# Antibody Fv swaps against a zinc ribbon domain-containing protein

The target is a zinc ribbon domain-containing protein from Burkholderiales.

Target sequence: MNHSAEPDDMPGLSVFEKSCAYCGARFRVLASHLPRQDVPEAYACPECGKHYELESAVEPEVRLLKPRSDGKQDRYQETMF

Starting Fv, numbered sequentially along each chain: VH: EVQLEQSGAELMKPGASVKISCKATGYTGTGYLWEWIKQRPGHSLEWIGEILQEDGQTYYNEKVKGKVTFTADASSNTAYMQLSSLTSEDSAVYYCARRNVRTIYWGQGTTLTVSS VL: DIELTQSPATLSVTPGDSVSLSCRASQSVYKYLHWYQQKSHESPRLLIKYADTLESGIPSRFSGSGSGTDFTLSINSVETEDFGVYFCQQIFSYPLTFGGGTKLDIK

Structure prediction before any mutation:
């Protein structure tokens, strides 16, 4: 019987709002947590793609609350100096 | 396995209120989001809103503002949706879904019939 | 609210045919679109996440593509178990919305 990758762990779920530092969009972040199994995961602003990190069990889900406030349509580009 | 069991079918008169329940079994925990979806006969699925079990945060579809109230009871792993001032437009199948970012489980649906 | 327009409304096929179902959004939802299958008297079943990611346990004959406003669900070599209604759902912004559905009839 296949019990190996059983996914019914007891995750926490944190839900919080974030304002994008680049484009000003406001969005909700949904992050699942597993006891002692959280790792650094990336998520992105749903409008511009600016990446963020937090500790979670898997990649967070994001949902737009307010559109970007900067009047642009560009994607965030990580600038290496 | 996680299963969602919804309360049974309801036959109601216009103007009444009804409370539909959705109980999760198969594991324990509080880190989930409950979603509610309406489906009228011959119509598509309509997202009603959601409630976070842990702290009771809610988000309602504006179309149901004042009609619907969500609650959740973490100790019993049960979510509730109350509909008030029922009309024939509220006749539908109502689904609950329980999710995190990895998984989503759906209840079997609860049929509500509002008949004058 | 973001409207999702699905076409065709109904599609009749013979098992073994390959089909494509269309979902168009009234404004960009980027890749934040899911596909569901619903059989008669059943709850919806998640098939595809984020436009193109196959849900665990879903047969590989299902695939999704697209981004922005135009999305496609493809079924290669349709099987008799695939009949039902297919819905797209955007999860980009509140309120979350579903398309009107495409009914797949198997001859």

All structures and effects on binding described here are computed predictions, not measurements.

## Design 1: VH T28S/R99L

VH T28S/R99L leaves predicted binding about the same, so the starting Fv remains the template. VH Arg99 forms a salt bridge with target Glu61 but sits near the like-charged target Arg63. Leucine instead packs against target Leu13 and Leu30, perhaps an even trade. VH Ser28 only grazes target Pro11.

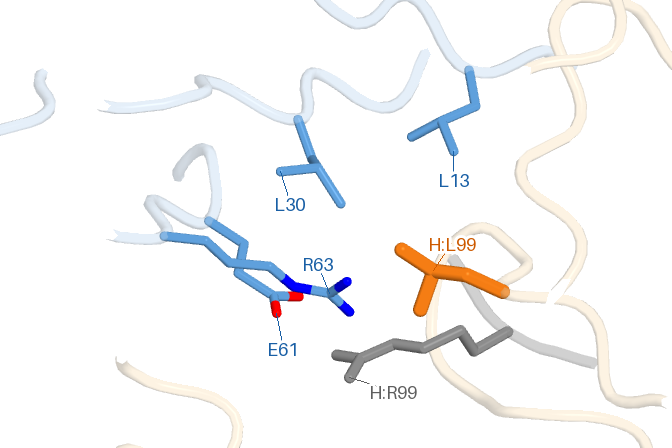
VH R99L beside target Leu13, Leu30, Glu61 and Arg63, with the old side chain gray, the new one orange and target residues blue. The close-ups each come from a single predicted structure, whose polar contacts are dashed; the text follows the consensus of the predictions, so the two can differ.

## Design 2: VH Y59S and VL L96Y

Combining VH Y59S with VL L96Y is predicted to impair binding severely. In the template, VL Leu96 rests against target Arg63, while VH Tyr59 brushes target Arg28 and Leu65. The variant cannot be placed reliably on the target, so no new contacts explain the loss.

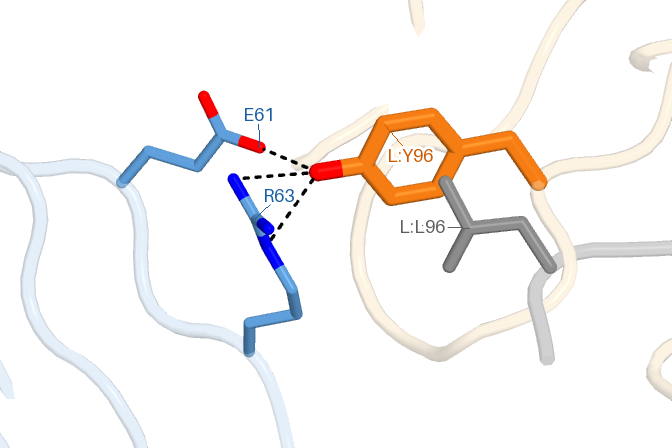
VL L96Y with target Glu61 and Arg63.

## Design 3: VH G31T/R99G

VH G31T/R99G is predicted to impair binding. The backbone hydrogen bond from VH Gly31 to target Pro11 disappears, as does the VH Arg99 salt bridge, and neither new residue finds a steady partner. Design 1 tolerates both losses, possibly because leucine supplies packing that glycine cannot.

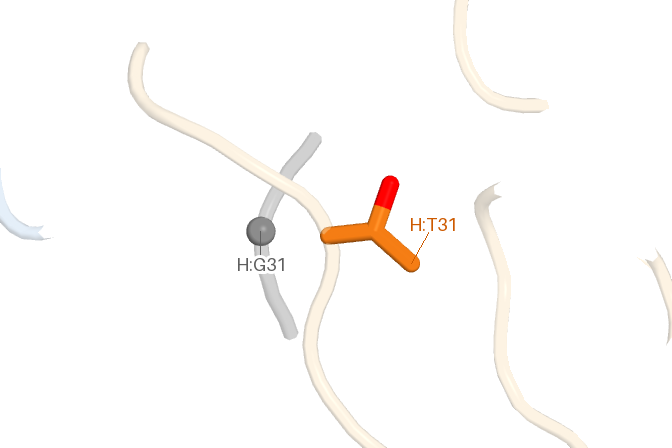
VH G31T, with the old binder laid onto the new pose.

## Design 4: VH Y27Q and VL Y50R

Predicted binding hardly moves with VH Y27Q and VL Y50R. VH Tyr27 loses its packing against target Asp8, and VL Tyr50 its hydrogen bond to target Glu61. Neither replacement makes a lasting contact, suggesting that both tyrosines are dispensable here. The template stays.

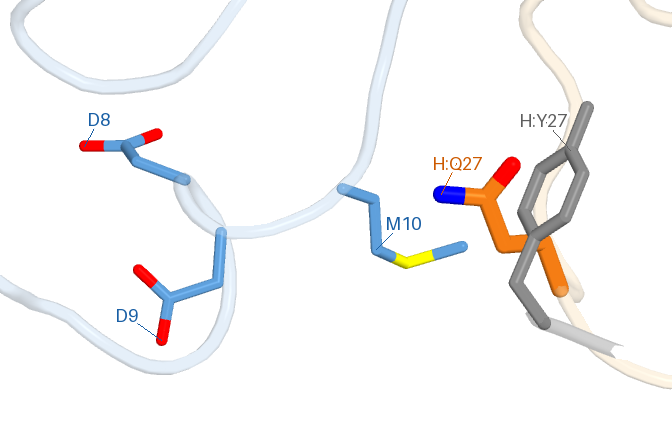
VH Y27Q near target Asp8, Asp9 and Met10.

## Design 5: VH L33Y and VL Y32R

Together, VH L33Y and VL Y32R are predicted to impair binding. Where leucine makes only glancing contact, VH Tyr33 packs against target Leu13, Leu30 and Arg63 and hydrogen-bonds to Glu61 and Arg63. VL Arg32 keeps the packing on target Val62 and adds a bond to its backbone. However, VH Arg99 loses its salt bridge to target Glu61, and the new bonds may not repay the cost of burying polar groups.

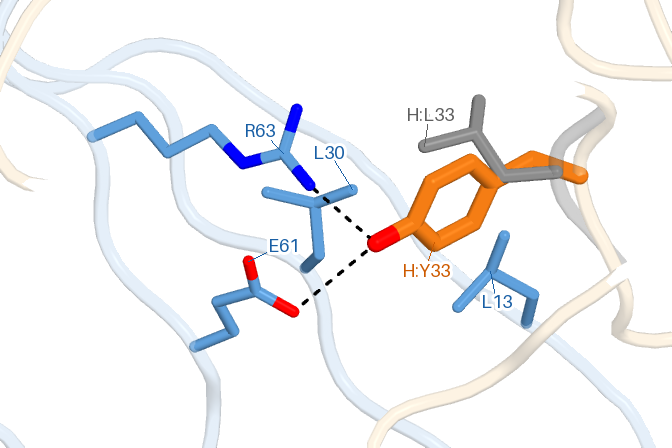
VH L33Y among target Leu13, Leu30, Glu61 and Arg63.

## Design 6: VH L52I/E54Q

The CDR-H2 swaps L52I/E54Q are predicted to be neutral and are not kept. VH Ile52 retains leucine's contact with target Val15 but loses Leu13, whose backbone now hydrogen-bonds to VH Gln54. VL Lys31 gains a salt bridge to target Glu59, while VH Gln57 releases the target Val15 backbone. Gains and losses appear to cancel.

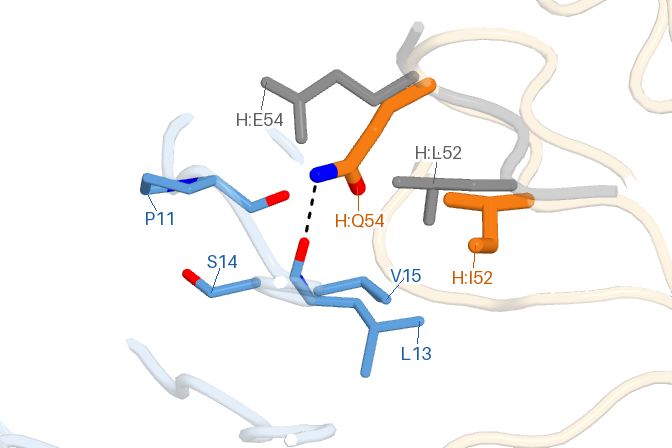
VH L52I/E54Q alongside target Pro11, Leu13, Ser14 and Val15.

## Design 7: VL Y50W/Y94E/L96Y

VL Y50W/Y94E/L96Y is predicted to impair binding. VL Tyr94 hydrogen-bonds to target Arg28 and Arg63 and packs against both and Leu65, whereas glutamate offers only a salt bridge to Arg28. VL Trp50 packs against target Glu61 instead of bonding to it, and VL Tyr96 adds a hydrogen bond to target Arg63. Losing the VL Tyr94 ring is a plausible cause, though it is not isolated.

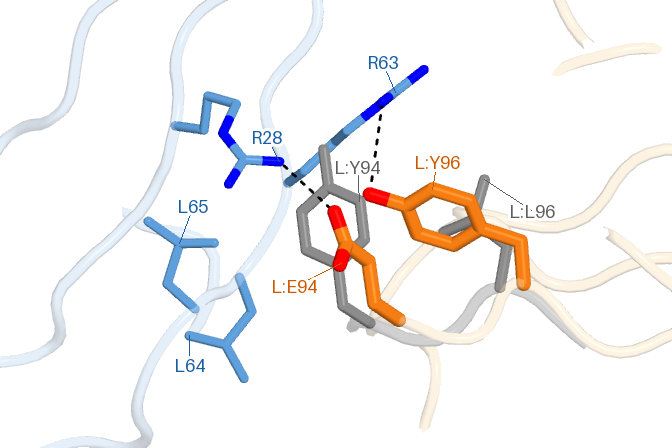
VL Y94E/L96Y with target Arg28, Arg63, Leu64 and Leu65.

## Design 8: VH T30W and VL F92V

VH T30W with VL F92V is predicted to improve binding, and this design becomes the template. VH Thr30 in CDR-H1 has no steady partner, but tryptophan lies against target Met10 and makes a backbone hydrogen bond with Pro11. VL Val92 trades phenylalanine's packing on target Pro46 and Leu64 for Val62, keeping the backbone bond to Leu64. The large indole may anchor the target's N-terminal stretch, although the pose also shifts and neither swap can take sole credit.

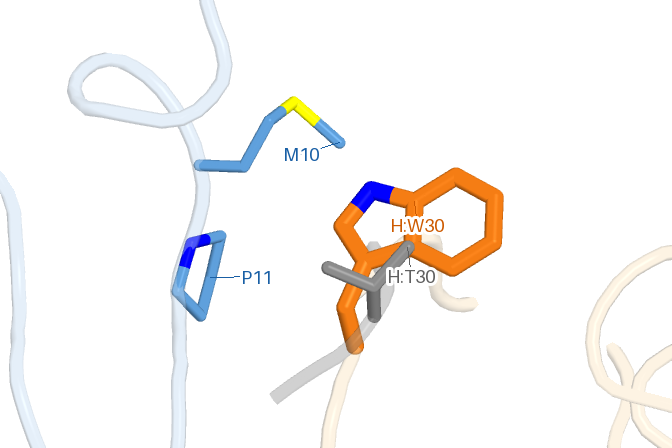
VH T30W beside target Met10 and Pro11.

## Design 9: VH V101I and VL Y94W

On the new template, VH V101I and VL Y94W are predicted to impair binding greatly. VH Val101 sits against target Ser32 and Leu34, while VL Tyr94 bonds to target Arg28 and covers Arg63 and Leu65. The larger replacements may crowd these sites, but no dependable pose emerges to confirm it.

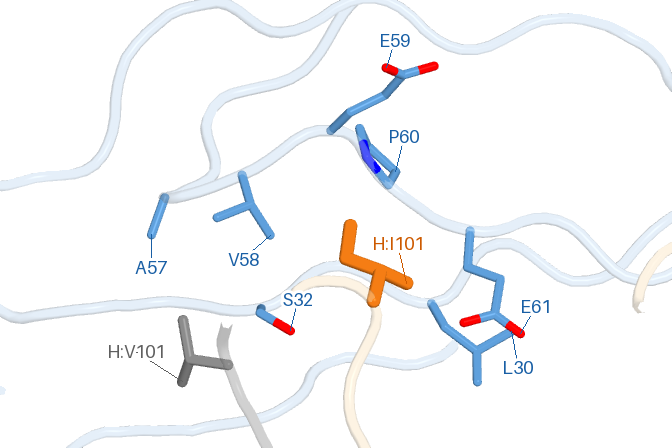
VH V101I laid onto the earlier pose, near target Leu30, Ser32, Val58 and Glu61.

## Design 10: VL Y30I/I91R

The pair VL Y30I/I91R is predicted to improve binding and is carried forward. VL Ile30 contacts target Pro46, where tyrosine meets Ala44. VL Arg91 replaces isoleucine's packing on target Glu61 and backbone bond to Arg63 with a salt bridge to Glu61. The charge effects look mixed: the new arginine lies near target Arg63, which loses its salt bridge to VH Glu35 but gains a hydrogen bond with VL Tyr94.

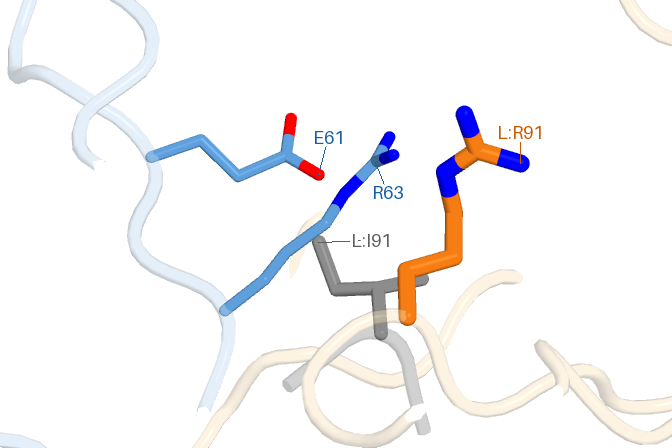
VL I91R with target Glu61 and Arg63.

## Design 11: VH Y27F/R102L and VL R91L

Adding VH Y27F/R102L and VL R91L is predicted to improve binding, giving a new template. In CDR-H3, VH Leu102 exchanges arginine's hydrogen bond to target Gln37 for packing on Ser32, Leu34 and Val58, a largely nonpolar patch that suits leucine. VL Leu91 gives up the salt bridge and only skims the target, but VH Glu35 pairs with target Arg63 again, perhaps because a competing positive charge is gone. VH Phe27 loses tyrosine's contact with target Pro11. The individual contributions remain unresolved.

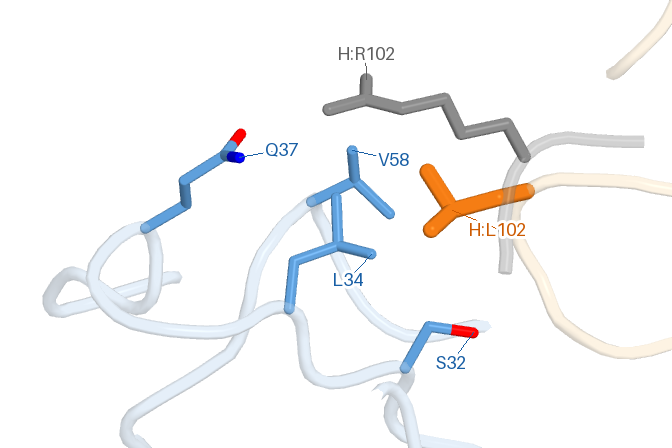
VH R102L with target Ser32, Leu34, Gln37 and Val58.

## Design 12: VH N100T and VL L91I

No clear change in binding is predicted for VH N100T with VL L91I, so the template stands. VH Thr100 contacts target Leu13 just as asparagine does. VL Ile91 recovers its packing on target Glu61 and backbone bond to Arg63, yet either aliphatic residue seems adequate.

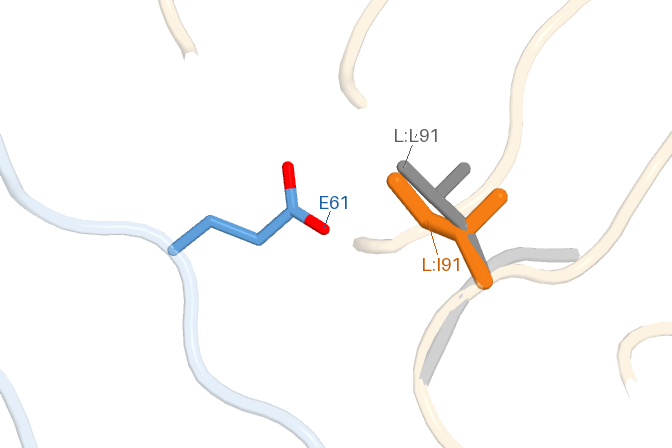
VL L91I next to target Glu61.

## Design 13: VH E54T/Y59Q

With VH E54T/Y59Q, predicted binding stays level, and neither swap is kept. VH position 54 has no steady contact before or after. VH Gln59 only brushes target Arg28 and Leu65, where tyrosine packs, so that packing probably contributes little.

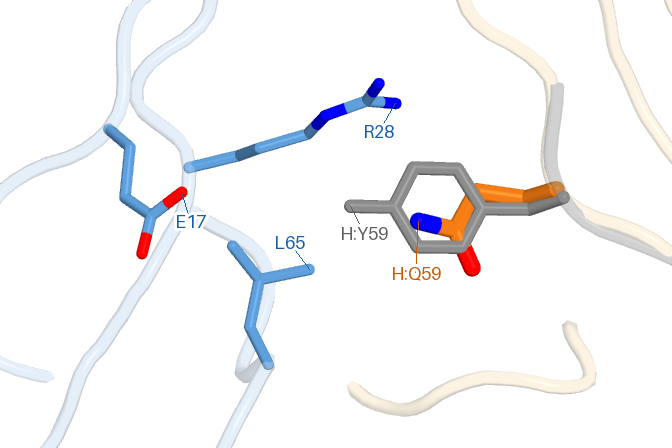
VH Y59Q near target Glu17, Arg28 and Leu65.

## Design 14: VH L33F/E50R

VH L33F/E50R is predicted to impair binding sharply. In the template, VH Leu33 touches target Leu30, and VH Glu50 forms salt bridges with target Arg28 and Arg63. An arginine facing those positive charges would likely be repelled. With no trustworthy pose this remains an inference, and phenylalanine's bulk may also matter.

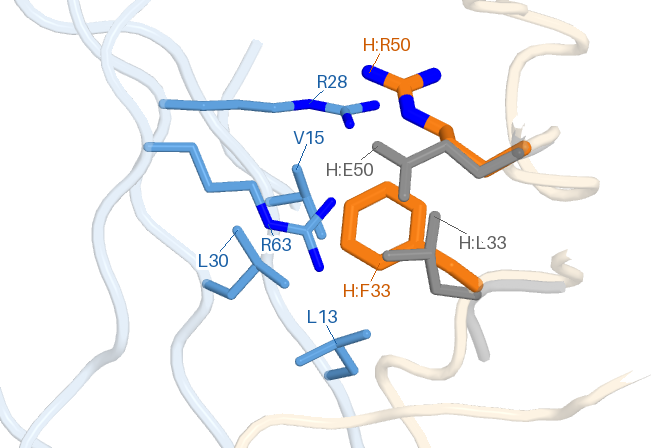
VH L33F/E50R laid onto the earlier pose, with target Leu13, Val15, Arg28, Leu30 and Arg63.

## Design 15: VL Y50F/L96S

The swaps VL Y50F/L96S are predicted to impair binding. VL Phe50 still packs against target Glu61 but lacks the hydrogen-bonding hydroxyl, and VL Ser96 loses leucine's contact with target Arg63. Because design 4 tolerates losing that hydrogen bond, serine is the likelier cause.

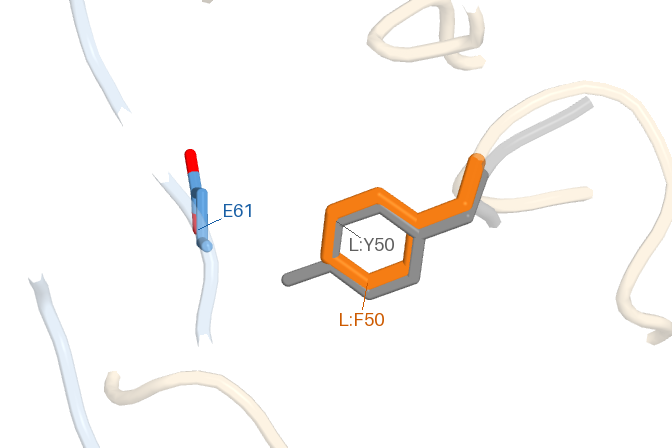
VL Y50F beside target Glu61.

## VH Y27F/T30W/R102L and VL Y30I/I91L/F92V

Design 11 is the best overall, and its accumulated swaps are predicted to improve binding greatly over the starting Fv.

Final sequence: VH: EVQLEQSGAELMKPGASVKISCKATGFTGWGYLWEWIKQRPGHSLEWIGEILQEDGQTYYNEKVKGKVTFTADASSNTAYMQLSSLTSEDSAVYYCARRNVLTIYWGQGTTLTVSS VL: DIELTQSPATLSVTPGDSVSLSCRASQSVIKYLHWYQQKSHESPRLLIKYADTLESGIPSRFSGSGSGTDFTLSINSVETEDFGVYFCQQLVSYPLTFGGGTKLDIK

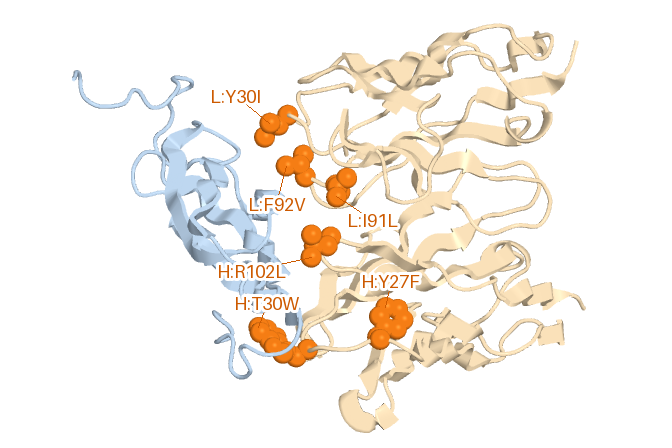
The final complex, with the target pale blue, the binder pale orange and side chains that differ from the start as orange spheres.

## What the target wants

The predictions favor acidic residues facing the target's arginines: VH Glu50 pairs with Arg28 and Arg63, and VH Glu35 with Arg63. VL Tyr94 and VL Leu96 pack around this charged center, while VH Arg99 pairs with target Glu61.

Around it, they favor nonpolar side chains. VH Trp30 finally lies against target Pro7, Gly12, Leu13 and His33, with backbone bonds to Pro11 and Leu13. VH Val101 and VH Leu102 cover target Leu30, Ser32, Leu34 and Val58. VL Ile30 meets target Pro46, and VL Val92 holds a backbone bond to target Leu64.

VH positions 27, 28, 54 and 100 appear tolerant. Although every swap is tested alongside others, the predictions argue against positive charge at VH 50, aromatics at VH 33, and replacing VL Tyr94 or VL Leu96. Extra hydrogen bonds alone do not ensure better predicted binding.